Engineer: What is the target, and where does the nanobody sit on it?

Analyst: It is an F5/8 type C domain-containing protein from Bacteroidota, possibly just one domain of it. The site spans strands and loops, mixing aromatic and aliphatic side chains with several acidic ones.

Engineer: Here is the target sequence: MVVSNYGTEEKIVSDSTSIIQIKETMNGINWNEFHQVILSTDDHNWIEVGGSLIEDGLSSVYEENGQSFIINKPPSSIDHMTGILISYFNGDGKFKQENKYK

And here is the starting nanobody: QVQLQESGGGLVQSGGSLRLSCAASRNNVYFSSMGWYRQAPGNQRELVASITSRGRTEYVDSVKGRFTISRDIAENTVYLQMNSLNPEDTAVYYCKGTRPKGGEFYDYWGKGTQVTVSS

Numbering runs sequentially along each chain, not by an antibody scheme. What holds the two together?

Analyst: Every structure and outcome here is computed, and none is measured. In the nanobody's CDR1, Arg26 pairs with target Glu55, while Asn28 and Tyr30 lie against target Tyr6. In CDR2, Arg54 rests on target Trp46 and Arg56 pairs with target Glu63. CDR3 forms salt bridges from Arg99 to target Asp56 and from Glu104 to target Lys102. Framework Ile73 touches target Gly7.

Engineer: Each swap is in the nanobody, made on the running best. What about Pro100 to Leu with Lys101 to Arg?

Analyst: The variant comes out about level in the prediction, so neither swap stays. Leu100 packs against target Ser59 and Ile70, which proline only grazed, while Arg101, like lysine, barely reaches target Asp56. The nanobody's Gly102 gains a backbone hydrogen bond and Gly103 loses one, so the changes may cancel.

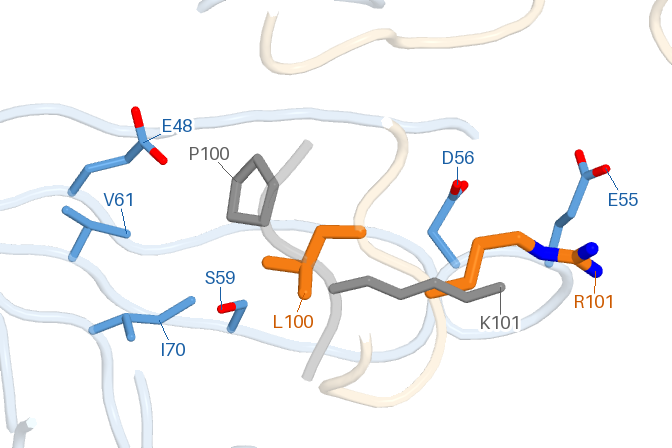
Pro100 to Leu and Lys101 to Arg near target Asp56, Ser59 and Ile70, with old side chains gray, new ones orange and target residues blue. These views use one predicted model apiece and draw its polar contacts as dashes; the text counts only contacts that most of the models share.

Engineer: And Tyr30 to Phe with Gly103 to Tyr?

Analyst: That is expected to be a much weaker binder, with no reliable placement on the target. Tyr30 lay against target Tyr6, Gly7, Phe34 and Gln36, and hydrogen-bonded to Gln36. Phenylalanine lacks its hydroxyl, and a ring at 103 may crowd the backbone bond to target Lys102. Either could be responsible.

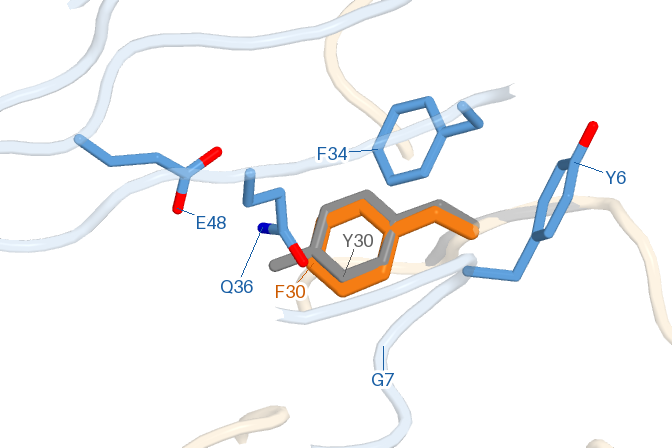
Tyr30 to Phe beside target Tyr6, Phe34 and Gln36.

Engineer: Suppose Arg26 goes to Tyr and Arg99 to Tyr.

Analyst: The variant falls far behind in the prediction, and its position becomes uncertain. The arginines paired with target Glu55 and Asp56. Neutral tyrosines cannot form salt bridges, so that acidic loop plausibly loses its charge partners.

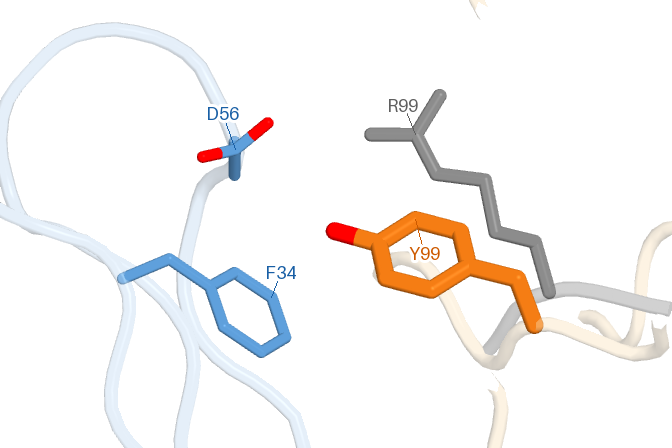
Arg99 to Tyr near target Phe34 and Asp56.

Engineer: What about Tyr30 to Trp with Phe105 to Tyr?

Analyst: It is inferior by the score. Trp30 still covers target Gly7, Phe34 and Gln36 and reaches Glu48, but loses Tyr6 and the hydrogen bond to Gln36. Tyr105 keeps target Ile70 and adds Val61. Despite further gains, including a salt bridge from Arg26 to target Asp56, the fit at 30 may matter more.

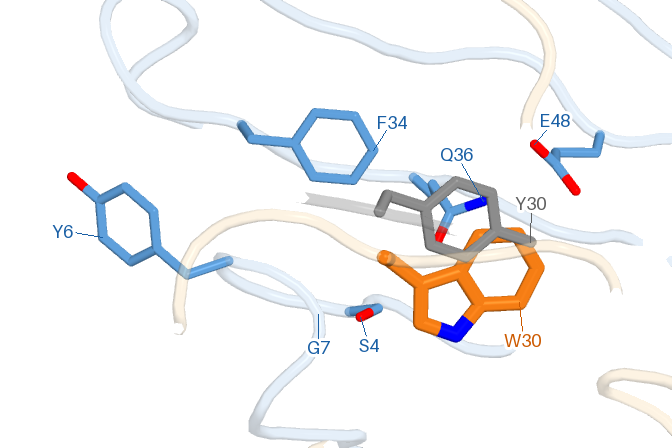
Tyr30 to Trp among target Tyr6, Phe34, Gln36 and Glu48.

Engineer: How about Asn28 to Phe and Phe105 to Ile?

Analyst: A far weaker binder is expected, and no dependable complex emerges. Asn28 rested on target Tyr6, and Phe105 on target Ile70. A ring may be too bulky at 28, or isoleucine too short at 105, but the pair cannot be separated.

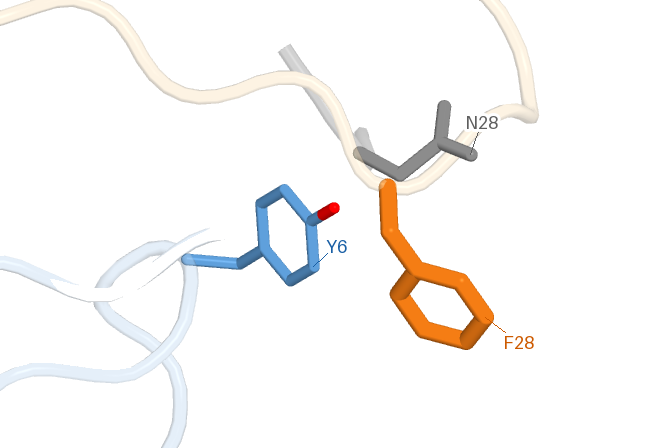
Asn28 to Phe beside target Tyr6.

Engineer: What happens with Gly103 to Ser and Phe105 to Tyr?

Analyst: This variant comes out ahead in the prediction and becomes the running best, with both swaps. Ser103 keeps glycine's backbone bond to target Lys102, adds a hydrogen bond to the backbone of target Asn72, and nestles against Asn72, Lys73 and Pro74. Tyr105 sits on target Ile70 as phenylalanine did. The new contacts point to the small, polar serine, though it is not tested alone.

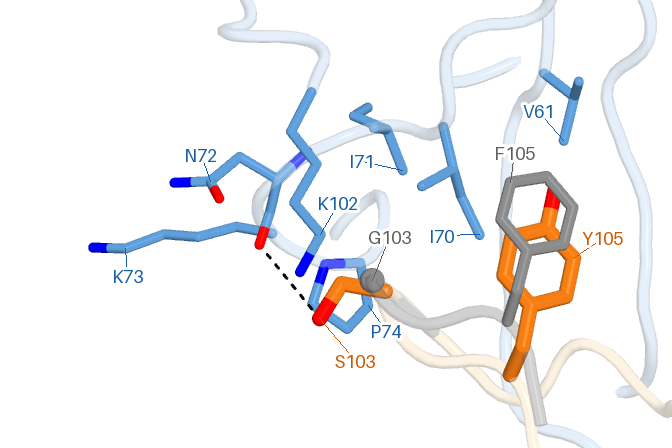
Gly103 to Ser and Phe105 to Tyr near target Ile70, Asn72, Pro74 and Lys102.

Engineer: From there, Arg56 to Tyr and Gly102 to Tyr?

Analyst: By the score it is about equal, so neither is kept. Tyr56 retains arginine's hydrogen bond to the backbone of target Asp43, but loses the bond to His44 and the salt bridge to Glu63. Tyr102 trades glycine's backbone bond to target Ser59 for one to Asp56, and packs on Asp56 and Gly57. The nanobody's Ser103 moves from target Asn72 and Lys73 to Ser59. A gain in CDR3 may offset a loss in CDR2.

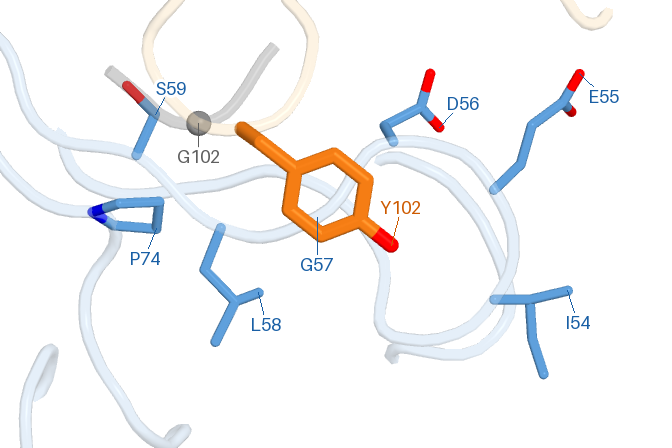
Gly102 to Tyr beside target Asp56, Gly57 and Ser59.

Engineer: And Arg99 to Gly with Lys101 to Glu?

Analyst: It is greatly inferior by the score, with no trustworthy pose. Glycine removes the salt bridge to target Asp56. Lys101 only brushed target Glu55 and Asp56, but glutamate puts a negative charge near them, so repulsion may compound the loss.

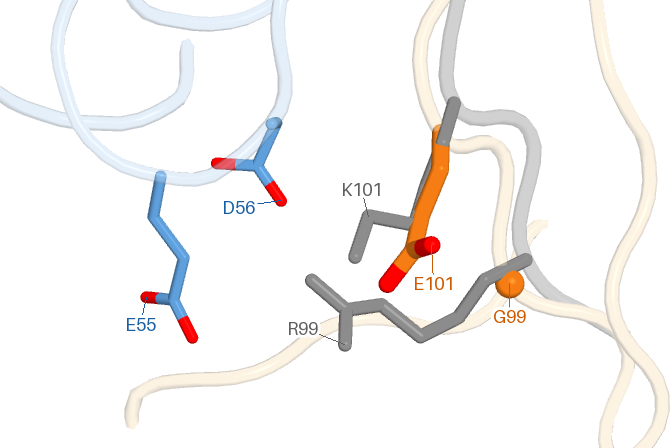
Lys101 to Glu and Arg99 to Gly near target Glu55 and Asp56, with the variant laid onto the earlier design's pose.

Engineer: What of Lys101 to Ser and Glu104 to Asp?

Analyst: That comes out behind in the prediction. Ser101 makes only glancing contact, as lysine did, and Asp104 keeps the salt bridge to target Lys102. The contacts don't explain the drop. Lost positive charge near the acidic loop, or aspartate's shorter reach, might.

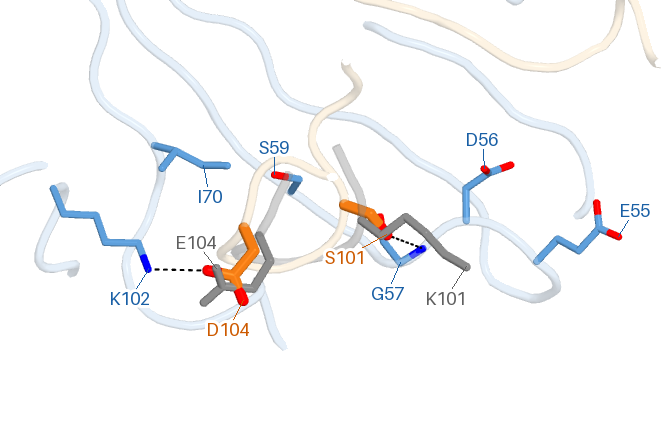
Glu104 to Asp and Lys101 to Ser near target Asp56, Ser59 and Lys102.

Engineer: Take Arg26 to Trp with Asn28 to Ile.

Analyst: The result is expected to be a weaker binder. Trp26 gives up the salt bridge to target Glu55 and lies on target Tyr6, which Ile28 no longer holds. The nanobody shifts: Tyr30 loses its bond to target Gln36, and both Tyr30 and Ile73 leave target Gly7. New packing elsewhere apparently doesn't compensate.

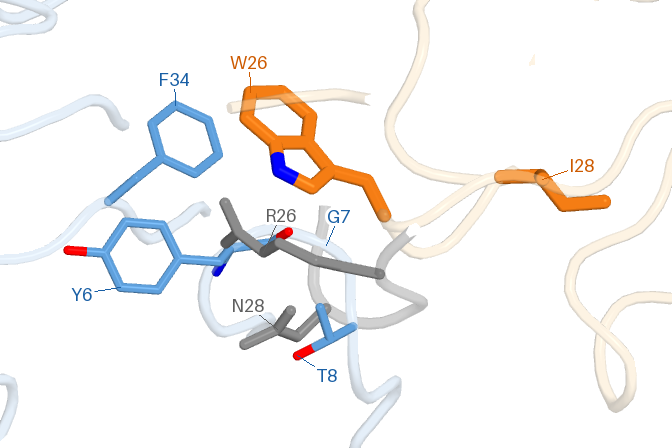
Arg26 to Trp and Asn28 to Ile near target Tyr6, Gly7 and Phe34, with the old binder laid onto the new pose.

Engineer: How do Gly55 to Ser and Ser103 to Leu fare?

Analyst: They land far behind in the prediction, without a credible docking. Leucine lacks the hydroxyl that serine offered target Asn72, and may be too large beside target Pro74. The nanobody's Gly55 had no steady contact, but glycine allows backbone shapes that CDR2 may need.

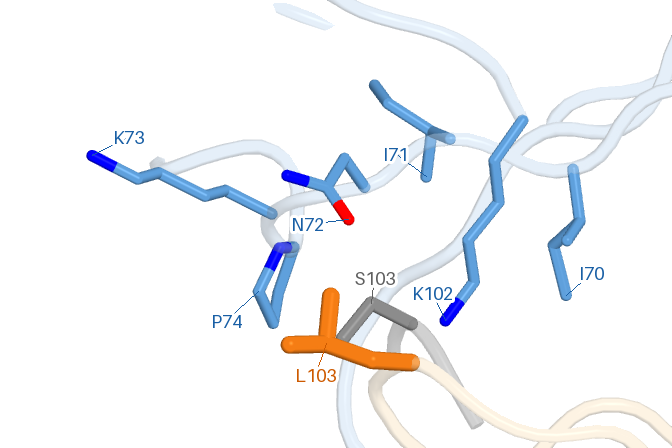
Ser103 to Leu near target Asn72, Lys73, Pro74 and Lys102.

Engineer: And Arg54 to Asn with Arg56 to Leu?

Analyst: By the score, that is far inferior. Asn54 leaves target Trp46, where arginine's long side chain lay, and just skims His44 and Glu63. Leu56 loses arginine's links to target Asp43, His44 and Glu63. The pose shifts and Tyr30 loses its bond to target Gln36, suggesting that CDR2 helps position the whole nanobody.

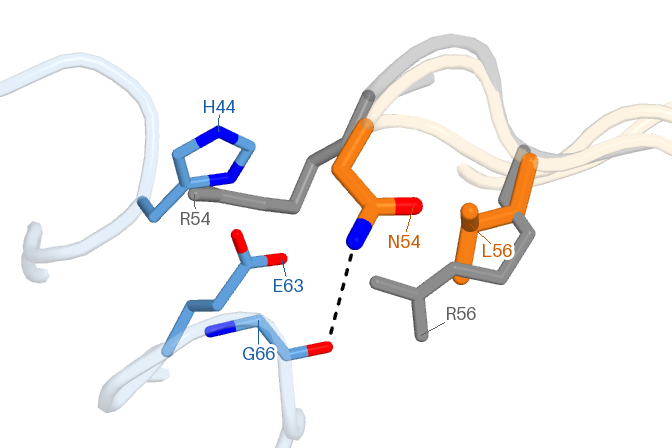
Arg54 to Asn and Arg56 to Leu near target His44 and Glu63, with the old binder laid onto the new pose.

Engineer: What about Arg54 to His with Arg99 to Tyr?

Analyst: This is expected to be a much weaker binder. His54 keeps target Trp46 and adds Ile38, but Tyr99 offers target Asp56 only a hydrogen bond in place of a salt bridge. Tyr30 also loses its bond to target Gln36. Every variant lacking Arg99 drops sharply, which suggests its charge matters, though another swap always accompanies it.

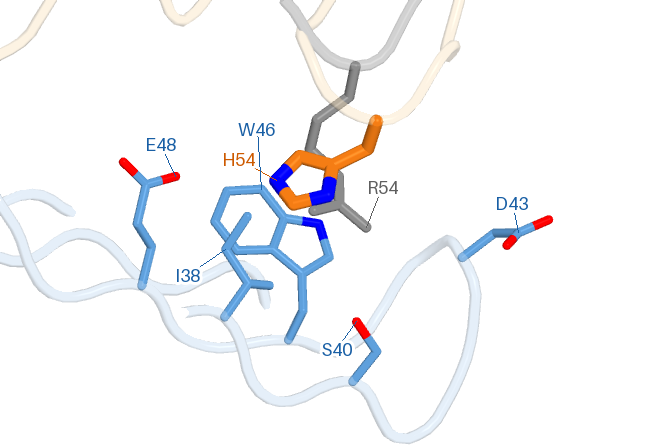
Arg54 to His beside target Ile38 and Trp46.

Engineer: Suppose Pro100 goes to Leu and Gly102 to Tyr.

Analyst: That is superior by the score, and both swaps join the running best. Leu100 packs on target Ser59, where proline had no steady contact. Tyr102 again swaps the backbone bond to target Ser59 for one to Asp56, and covers Asp56 and Gly57. Lys101 settles against target Asp56, while Ser103 leaves target Asn72 and Lys73 to bond with Leu58 and Ser59. Each swap appeared earlier in a level variant, so they may cooperate, or their earlier partners may have masked a benefit.

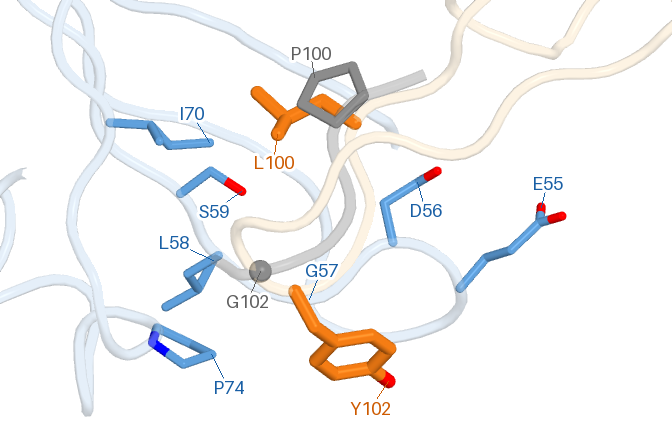
Gly102 to Tyr and Pro100 to Leu along target Asp56, Gly57, Leu58 and Ser59.

Engineer: On that design, Val29 to Asp and Tyr30 to Val?

Analyst: The prediction puts it far behind. Asp29 loses valine's faint touch on target Tyr6. Val30 still meets target Tyr6 and Phe34, but not Gly7 or Gln36, probably because it is too short, and its side chain cannot hydrogen-bond.

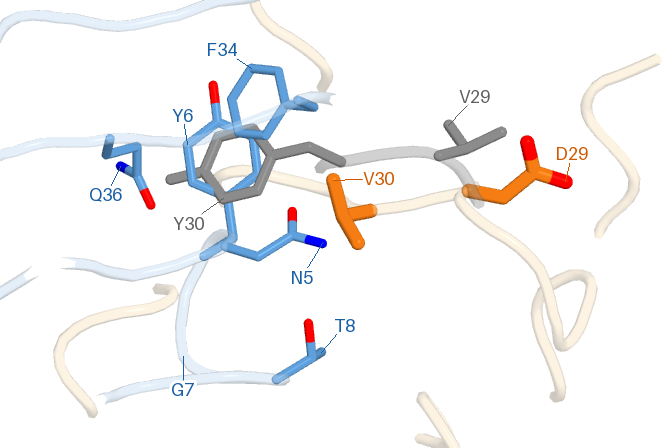
Tyr30 to Val and Val29 to Asp near target Tyr6, Phe34 and Gln36.

Engineer: And Arg26 to Trp with Tyr30 to Leu?

Analyst: A much weaker binder is expected, with no convincing pose. Tryptophan cannot form the salt bridge to target Glu55, and leucine has neither tyrosine's ring nor its hydroxyl for target Gln36. CDR1 plausibly loses both footholds.

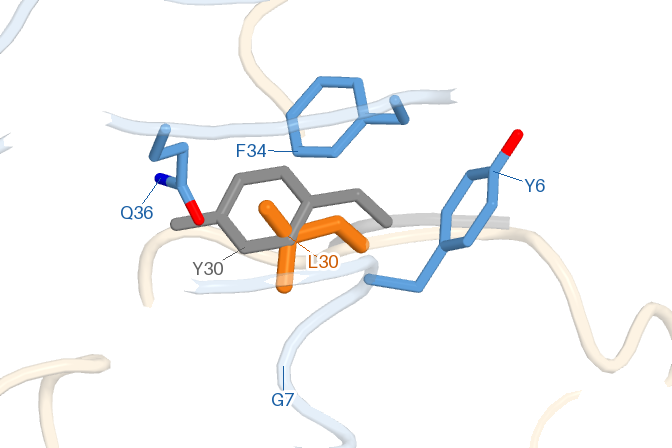
Tyr30 to Leu beside target Tyr6, Gly7, Phe34 and Gln36.

Engineer: Which design is best overall?

Analyst: The one carrying Pro100 to Leu, Gly102 to Tyr, Gly103 to Ser and Phe105 to Tyr, all in CDR3. It comes out far ahead of the start in the prediction, with a confidently modelled interface.

Its sequence is: QVQLQESGGGLVQSGGSLRLSCAASRNNVYFSSMGWYRQAPGNQRELVASITSRGRTEYVDSVKGRFTISRDIAENTVYLQMNSLNPEDTAVYYCKGTRLKYSEYYDYWGKGTQVTVSS

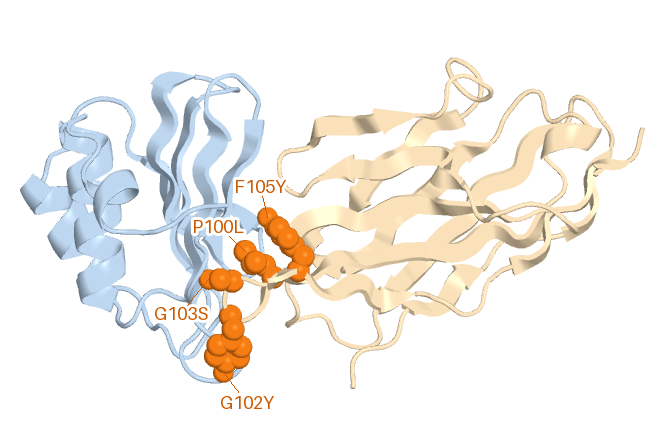
The whole final complex, with the target pale blue, the nanobody pale orange and side chains that differ from the start as orange spheres.

Engineer: So what does this target want from a binder?

Analyst: The predictions favor tyrosine at nanobody position 30, covering target Tyr6 and Phe34 and hydrogen-bonding to Gln36, with Asn28 alongside. They favor arginines at 26 and 99, and Lys101, facing target Glu55 and Asp56. Arg54 suits target Trp46 and Arg56 suits target Glu63, though tyrosine at 56 is tolerated alongside Tyr102. In CDR3, they favor Leu100 and Tyr102 along target Asp56 to Ser59, a small polar residue at 103, glutamate at 104 for target Lys102, and a ring at 105 on target Ile70.

They disfavor replacing Tyr30, removing positive charge opposite the acidic loop or adding negative charge there, stripping both CDR2 arginines, and putting bulk at 28 or 103. Since all swaps come in pairs, each single-position preference remains an inference.